# Binder variants against an RNase H type-1 domain-containing protein

The target is an RNase H type-1 domain-containing protein from Bacillales.

Target sequence, possibly a single domain of the protein: MNVKNSVNGGGKKPNFWGRSSIKLTQEFKDMIYSQYNSQETLYIYCDCSMNGKGNMMSIACSYVQKGSVTVNSNIIYTPSDCRGKNIYGELQAIVSGLLDFENHIDGFNTHVIIYSDVNHINQILSSKVTFKKGLSLIKQQQTLIQFLNLKQTQNPNLKISIEYLPIDFKYYNPFAKSAHNAARRLLNKPI

Starting binder sequence: DEATKRARETIKEAKRLAEESPKKLFELAEEITRGALATKDPDMGLWYTLVAQRVLDIAKNGKEQAAARGESITYFEKTIDLLEKLLQ

In silico complex, binder last:
Amino acid sequence: MNVKNSVNGGGKKPNFWGRSSIKLTQEFKDMIYSQYNSQETLYIYCDCSMNGKGNMMSIACSYVQKGSVTVNSNIIYTPSDCRGKNIYGELQAIVSGLLDFENHIDGFNTHVIIYSDVNHINQILSSKVTFKKGLSLIKQQQTLIQFLNLKQTQNPNLKISIEYLPIDFKYYNPFAKSAHNAARRLLNKPI
Amino acid sequence: DEATKRARETIKEAKRLAEESPKKLFELAEEITRGALATKDPDMGLWYTLVAQRVLDIAKNGKEQAAARGESITYFEKTIDLLEKLLQ
Repeated sequence: MNVKNSVNGGGKKPNFWGRSSIKLTQEFKDMIYSQYNSQETLYIYCDCSMNGKGNMMSIACSYVQKGSVTVNSNIIYTPSDCRGKNIYGELQAIVSGLLDFENHIDGFNTHVIIYSDVNHINQILSSKVTFKKGLSLIKQQQTLIQFLNLKQTQNPNLKISIEYLPIDFKYYNPFAKSAHNAARRLLNKPI
Repeated sequence: DEATKRARETIKEAKRLAEESPKKLFELAEEITRGALATKDPDMGLWYTLVAQRVLDIAKNGKEQAAARGESITYFEKTIDLLEKLLQ
């Protein structure tokens, strides 16, 4: 199930932080506003949440550009060899962004950046780090690399990048927070 | 792109069938499996893998919902078994 949330904005600087604004550098605030108002770059923030048993997760992506934030989320289940392994959901959130980003771009876009909480994502994507245990994680790495390559081939006029989002830039980040909140709400939704 | 559009449409249909007809969800999973095993195109194989994974998650969620309502889980279990074997 996909859940979408939007934030109205445009032109002026929304106050994303209220009183917490005093705790933030101008450089950080400028980065957030630059992403929010970008006409050329679609920014995607990924997150996941896992239930207490470790067998069910929710994944979410926030799509940020052009004075707008749109959020999608889905329930997924871990394979038996990935029970309790948060990295499975973190990689599946990236896959979700790659599947859906084309719904969020137009002819002015030249770049799509997917931010991930996986600190070694670049080594995973370059195969410098490979999963050694768990057939599901091994296959997921192969699938992720293949899917990124396919999407880049299908979109030759776009640069598609997947990047680690350092913890210092995640805290107080309204776009990362919107993905986090969407994943949490979906995971806790009554049946 | 046409493959992306078809994948998203198939996932949407799977969500609907999980609520309306678990038997038809299983039939859809059989079609996905036949396509995945028949294709020689690596790009289509990748798309079948991605779709199969999403339909598997839908079937697992459908099983939990049906169990909570005291409804049959038979076709959800058949779908799960089929797609887990495909994705191994």

None of these binders has been made or assayed, so every structure and binding effect described here is a prediction.

## Round 1: D57V

Binder D57, on helix 3, rests against target I76 and hydrogen-bonds to the backbone of target Y77. Changing it to valine is strongly disfavored by the calculation, and the variant has no reliable binding pose. A valine side chain cannot form a hydrogen bond, so the likely cost is a target backbone group left without its partner.

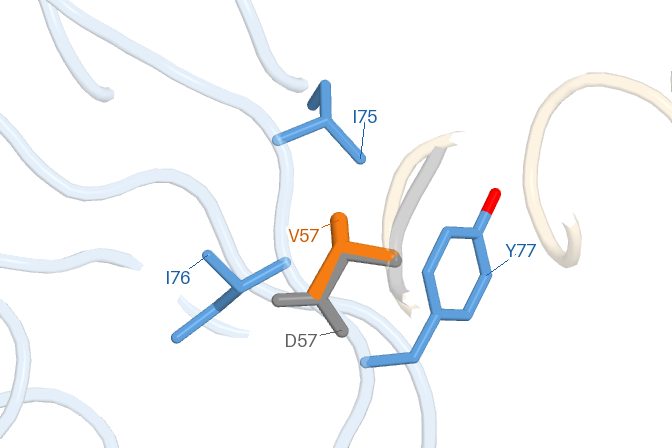
D57V overlaid on the earlier pose, with the old side chain in gray, the new one in orange, and target I75, I76 and Y77 in blue. Throughout, dashed lines are the polar contacts of just the one model drawn; the description keeps to bonds found in a majority of the models.

## Round 2: K15L and N61S

In the starting binder, K15 on helix 1 hydrogen-bonds to target N74, while N61 on helix 3 lies against target Y77 and hydrogen-bonds to it. Together, K15L and N61S are predicted to be highly deleterious.

L15 makes no consistent contact, and S61 only grazes Y77. Giving up polar interactions with nothing in return probably explains the result, though the two changes cannot be separated.

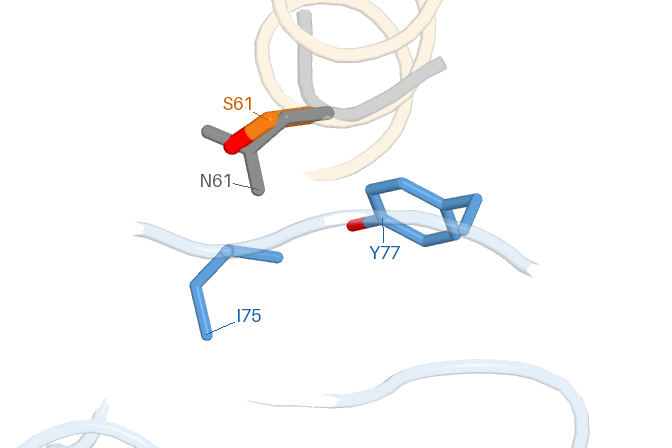
N61S beside target I75 and Y77.

## Round 3: D1S and Q88A

These changes sit at the binder's two ends, where D1 hydrogen-bonds to target Q154 and Q88 brushes target K139. The pair is predicted to be neutral, and the starting design is kept.

Serine preserves the bond to Q154, and alanine still brushes K139. Apparently the bond to Q154 does not need a negative charge.

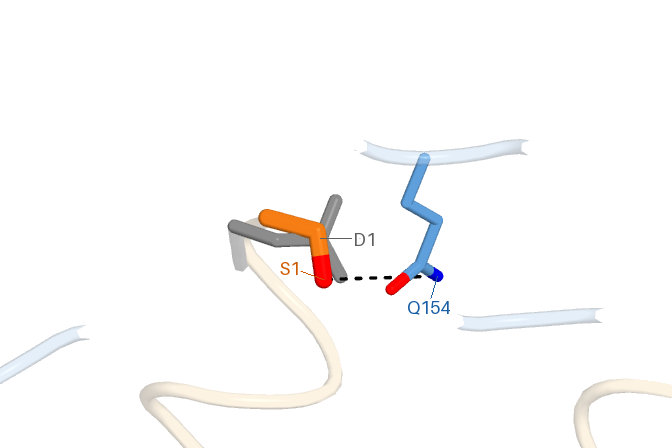
D1S next to target Q154.

## Round 4: I11V and Q53Y

Binder I11, on helix 1, lightly touches target L99, and Q53, on helix 3, lightly touches target Y88 and Q92. The calculation strongly disfavors the combination of I11V and Q53Y.

No dependable pose emerges, so the contacts offer no explanation. Tyrosine might crowd the interface, or the smaller valine might loosen the binder's own packing.

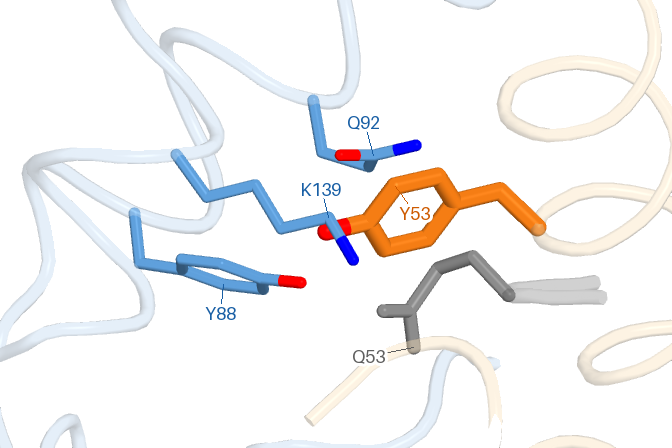
Q53Y with target Y88, Q92 and K139.

## Round 5: R8Y

From helix 1, binder R8 hydrogen-bonds to the backbone of target L99 and to target N103, which it also lies against. Tyrosine here is neither favored nor disfavored, and is not carried forward.

Y8 only skims target K4, D100 and N103, while binder K15 gains a contact with target N2. Either the arginine's hydrogen bonds contribute little, or the new contacts offset their loss.

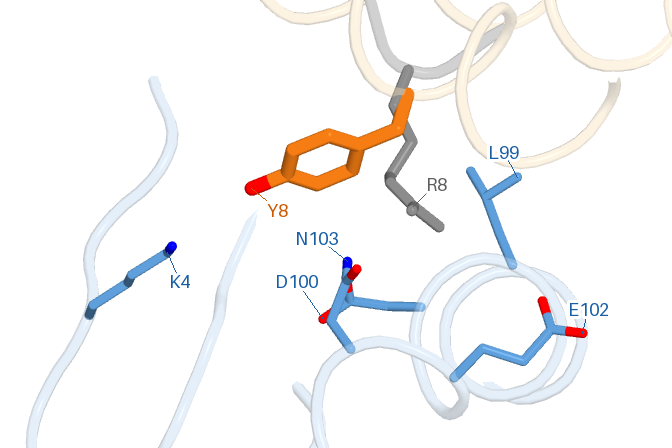
R8Y among target K4, L99, D100, E102 and N103.

## Round 6: K15F and L46R

Binder K15 hydrogen-bonds to target N74, and L46, on helix 3, nestles against T143, Q146, F147 and L150 of a target helix. Introducing K15F and L46R is predicted to be severely deleterious.

The variant cannot be placed with confidence. Burying arginine's charge against F147 and L150 is a plausible cause, but phenylalanine also cannot supply the bond to N74.

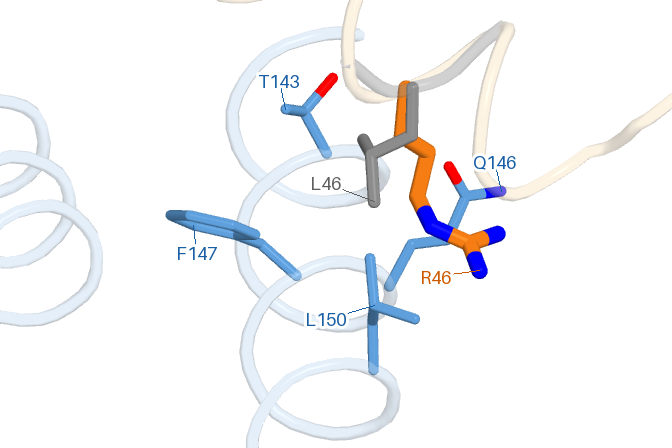
L46R superimposed on the earlier pose, with target T143, Q146, F147 and L150.

## Round 7: D1N and E64L

Binder D1 hydrogen-bonds to target Q154, and E64, on helix 3, leans on target Y77. D1N with E64L is disfavored by a wide margin.

There is no trustworthy pose to interpret. Since position 1 tolerates serine, suspicion falls more on E64L, which puts a hydrophobic group where a charge may be useful, but this round does not isolate it.

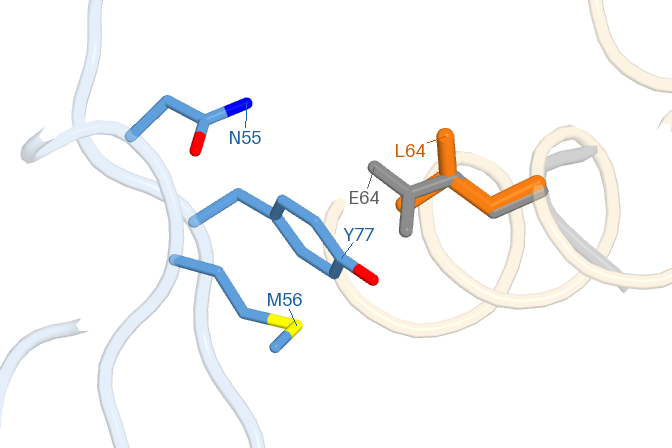
E64L laid onto the earlier pose, with target N55, M56 and Y77.

## Round 8: D57L and Q65Y

Both changes are on binder helix 3, where D57 contacts target I76 and the Y77 backbone, and Q65 rests on target I191. The calculation heavily disfavors the pair, leaving the start as the best design so far.

The binding pose is again uncertain. Leucine, like valine, cannot replace the aspartate's hydrogen bond, which could account for the result whatever Q65Y does.

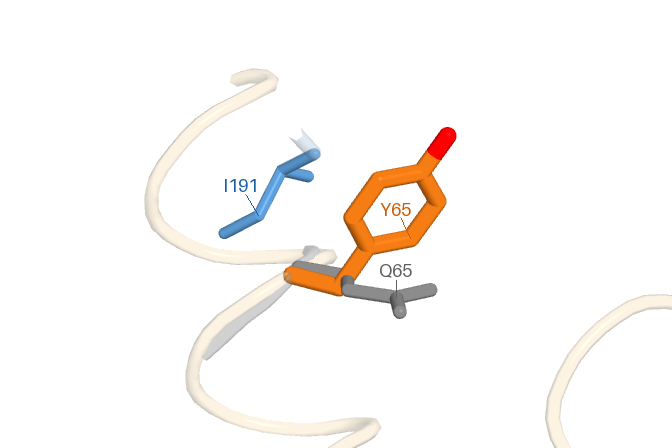
Q65Y overlaid on the earlier pose near target I191.

## Round 9: K60F and N61L

Binder K60 and N61, neighbors on helix 3, both lie against target Y77, and N61 also hydrogen-bonds to it. K60F with N61L is predicted to be beneficial, and this variant becomes the best design so far.

F60 now meets target M56, I75 and Y77, while L61 meets target M1 and I75. Nearby, binder L56 gains contact with Y77, binder E64 reaches M56, and binder E84 hydrogen-bonds to Y77. Binder K15 loses its bond to target N74, and binder L50 its contact with target T143.

This largely hydrophobic patch probably suits nonpolar side chains better, although neither change can be credited alone. The contrast with round 2 suggests that the K15 and N61 hydrogen bonds are expendable when other contacts replace them.

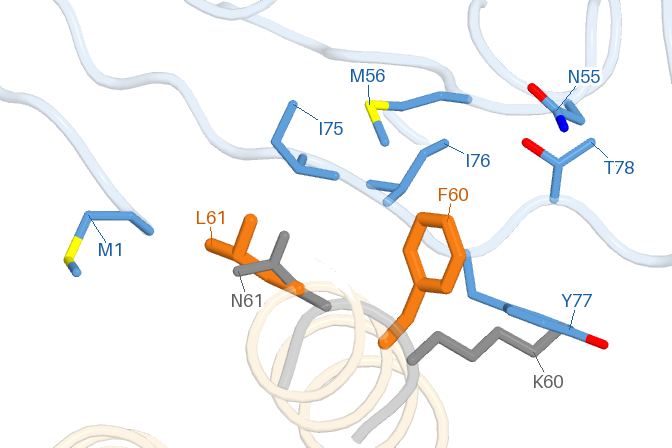
K60F and N61L with target M1, N55, M56, I75, I76, Y77 and T78.

## Round 10: D57W

In the new background, binder D57 still touches target I76 and hydrogen-bonds to the Y77 backbone. Tryptophan in its place is predicted to be strongly deleterious.

W57 spreads across target I59, N74, I76, Y77 and Q92, but the backbone bond is gone, and binder R54 switches its hydrogen bond from target Q92 to S96. Broader contact seems a poor substitute for well-placed polar interactions here.

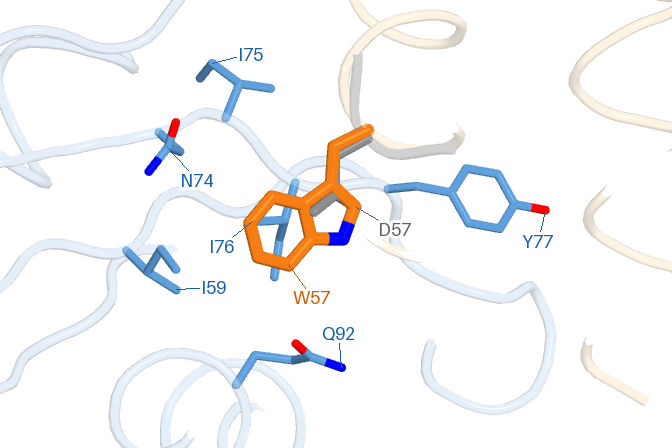
D57W amid target I59, N74, I75, I76, Y77 and Q92.

## Round 11: Q88A

The binder's terminal Q88 now lies against target L135 and uses its backbone to hydrogen-bond to target K139. The calculation treats Q88A as neutral, so glutamine stays.

Alanine keeps only a glancing contact with K139, and binder L61 loses touch with target M1. As in round 3, the glutamine side chain appears to contribute little.

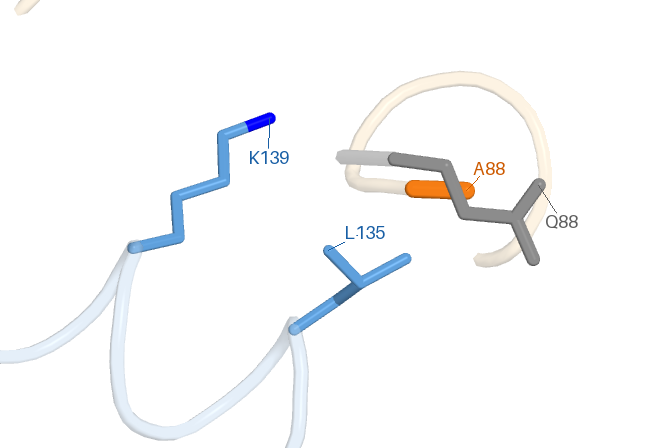
Q88A beside target L135 and K139.

## Round 12: L56W and D57I

On binder helix 3, L56 rests against target Y77, while D57 contacts target I76 and bonds to the Y77 backbone. Pairing L56W with D57I is sharply disfavored.

W56 still meets Y77, and I57 meets target I75 and I76 without the backbone bond. Elsewhere, binder D43 and the P42 backbone gain hydrogen bonds to target Q146, and binder Q53 reaches Y77. Binder L46, R54 and F60 lose target L150, Q92 and I75, respectively. Removing the aspartate is the likeliest problem, though the bulky tryptophan may contribute.

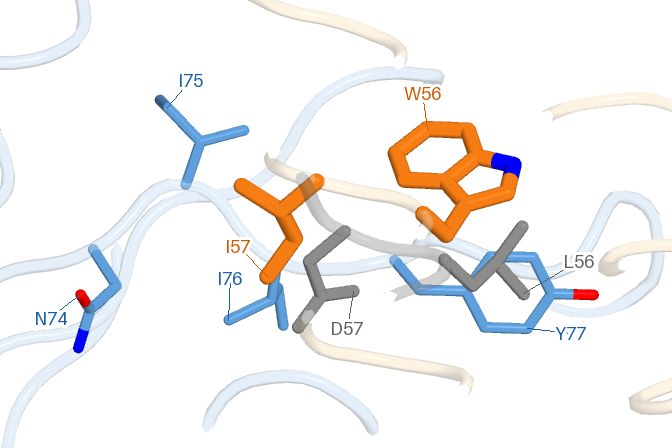
L56W and D57I with target N74, I75, I76 and Y77.

## Round 13: E84F

Binder E84 reaches from helix 4 to touch target Y77 and hydrogen-bond to it. Phenylalanine here is predicted to be very deleterious, with no convincing pose for the complex. The ring cannot replace the carboxylate as a hydrogen-bond acceptor, which suggests that Y77 benefits from a polar partner alongside its hydrophobic neighbors.

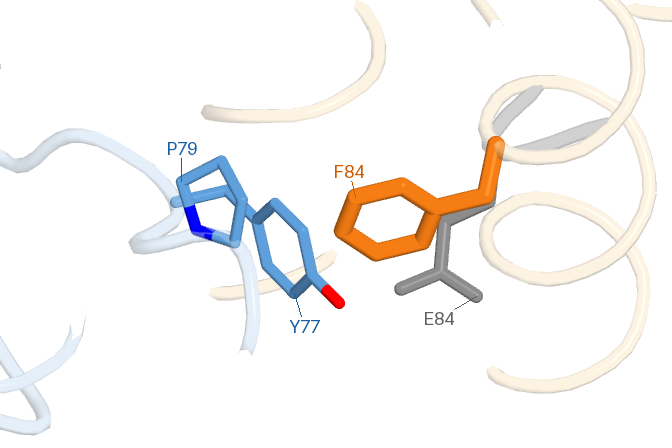
E84F superimposed on the earlier pose, with target Y77 and P79.

## Round 14: D57I

Here D57I is made alone, replacing the binder side chain that contacts target I76 and the Y77 backbone. The calculation strongly disfavors it and yields no reliable pose.

This change is therefore sufficient for a large predicted loss without L56W. Every replacement tried at position 57 is hydrophobic and lacks the carboxylate, pointing to the backbone hydrogen bond as the likely requirement.

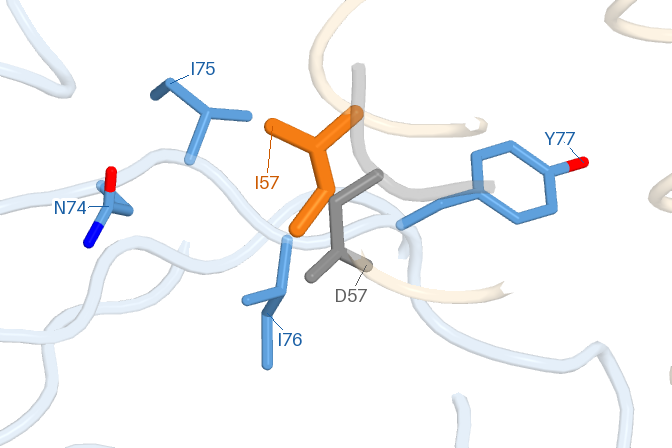
D57I near target N74, I75, I76 and Y77.

## Round 15: Q53N and Q88G

Binder Q53 grazes target Q92 and Q140, while binder Q88 contacts target L135 and bonds through its backbone to target K139. Q53N with Q88G is predicted to be markedly deleterious.

N53 just reaches target Y88, and G88 only skims L135 and K139. Binder L50 regains target T143, but binder R54 loses its bond to Q92. The shorter asparagine may disturb that polar region, or glycine may fray the end of helix 4; the contacts do not settle which.

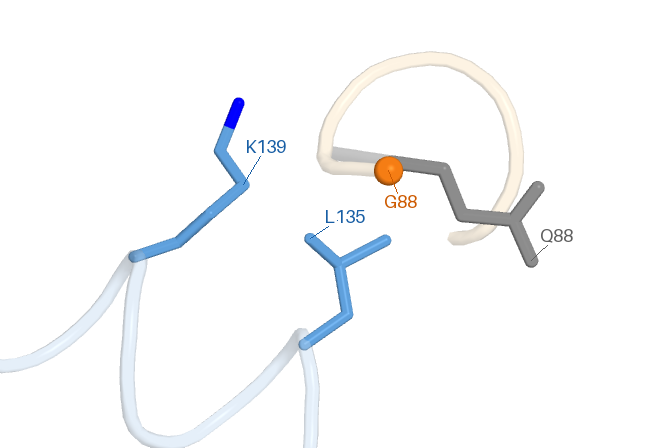
Q88G next to target L135 and K139.

## Round 16: W47L

Binder W47, on helix 3, covers target L99, F147, L150 and K151. The change to leucine is favored by the calculation and joins K60F and N61L in the best design so far.

L47 only lightly touches F147, binder R8 settles against L99, and binder L61 loses target M1. These contacts do not readily explain the gain. Perhaps the indole is too bulky here, and leucine lets the helices sit together more comfortably.

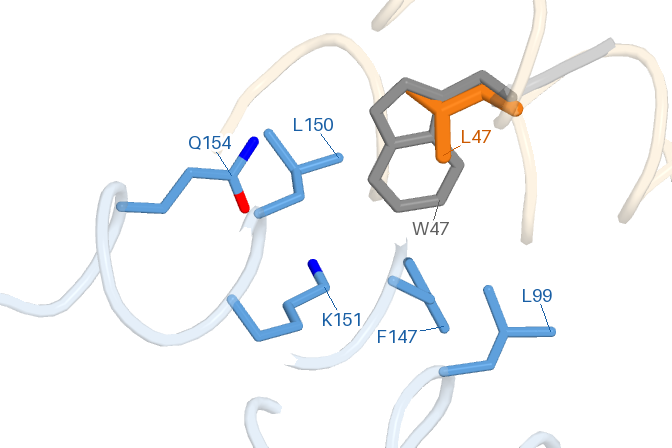
W47L with target L99, F147, L150, K151 and Q154.

## Round 17: T4S and L50I

Binder T4, on helix 1, hydrogen-bonds to target K151, and in this background L50, on helix 3, contacts target T143 and F147. The predicted effect of T4S with L50I is beneficial, and both are carried forward.

S4 bonds to target Q154 as well as K151, while I50 adds target V95 and L99 to the leucine's contacts. Binder Q53 gains a hydrogen bond to target Q140 and binder L61 rests on target I75, although binder R8 comes close to the like charge of K151. Isoleucine's branching may fit this hydrophobic surface better, and serine may orient its hydroxyl more freely, but their shares are unknown.

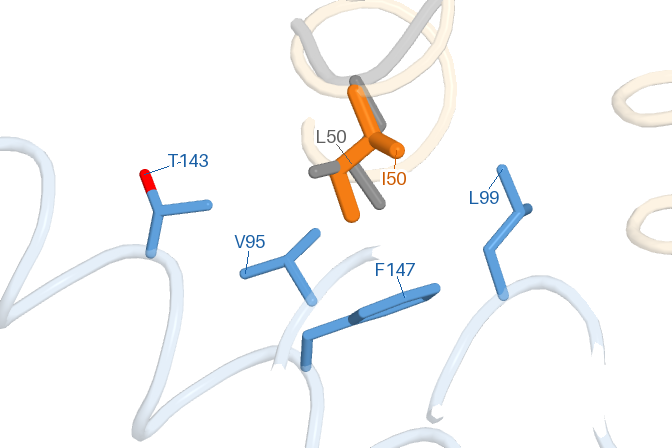
L50I among target V95, L99, T143 and F147.

## Round 18: R54L and L56W

On binder helix 3, R54 hydrogen-bonds to target Q92 and L56 lies against target Y77. R54L with L56W is strongly disfavored, and neither is kept.

The variant has no dependable pose. The bond to Q92 also disappears in rounds 10, 12 and 15, all strongly disfavored, which hints that it matters. Neither R54L nor L56W is tested alone, however.

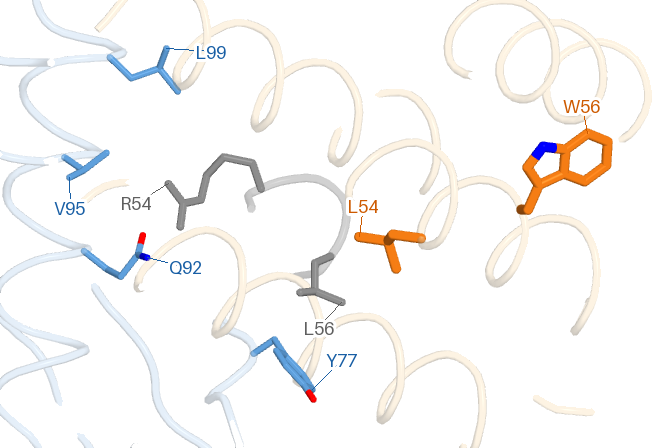
R54L and L56W laid onto the earlier pose, with target Y77, Q92, V95 and L99.

## The final design

The best design overall comes from round 17 and carries T4S, W47L, L50I, K60F and N61L. The calculation strongly favors it over the start, and its interface is predicted with confidence.

Final binder sequence: DEASKRARETIKEAKRLAEESPKKLFELAEEITRGALATKDPDMGLLYTIVAQRVLDIAFLGKEQAAARGESITYFEKTIDLLEKLLQ

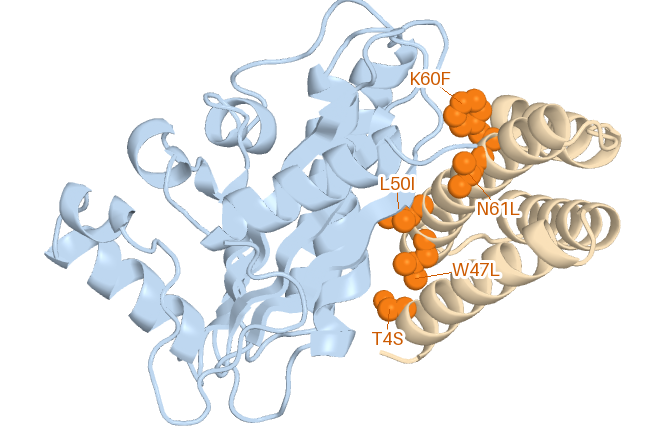
The whole final complex, with the target in pale blue, the binder in pale orange, and side chains that differ from the start as orange spheres.

## What this target wants from a binder

The predictions favor a binder whose helix 3 spans two hydrophobic patches. At the first, formed by target V95, L99, T143, F147 and L150, they favor medium-sized aliphatic side chains: binder L46, L47 and I50, with leucine preferred to tryptophan at 47. At the second, around target I75 and Y77, they favor the aromatic and aliphatic pair F60 and L61, supported by binder L56.

Polar contacts appear to hold this packing in register. The best supported is binder D57 with the backbone of target Y77, followed by binder E84 with Y77 and, less certainly, binder R54 with target Q92. The favored design also keeps glutamine at binder position 53 for target Q140, and a small hydroxyl side chain at position 4 for target K151 and Q154. Binder positions 1, 8 and 88 are more forgiving, accepting serine, tyrosine and alanine, respectively.

The predictions argue most clearly against hydrophobic replacements for binder D57 and phenylalanine at 84. L46R, Q53Y, Q53N, R54L, L56W, N61S, E64L and Q88G also call for caution, though each appears only in a disfavored pair. Bulk alone is a poor guide to predicted binding: tryptophan touches more of the target at both 47 and 57, yet the smaller residue is favored at each.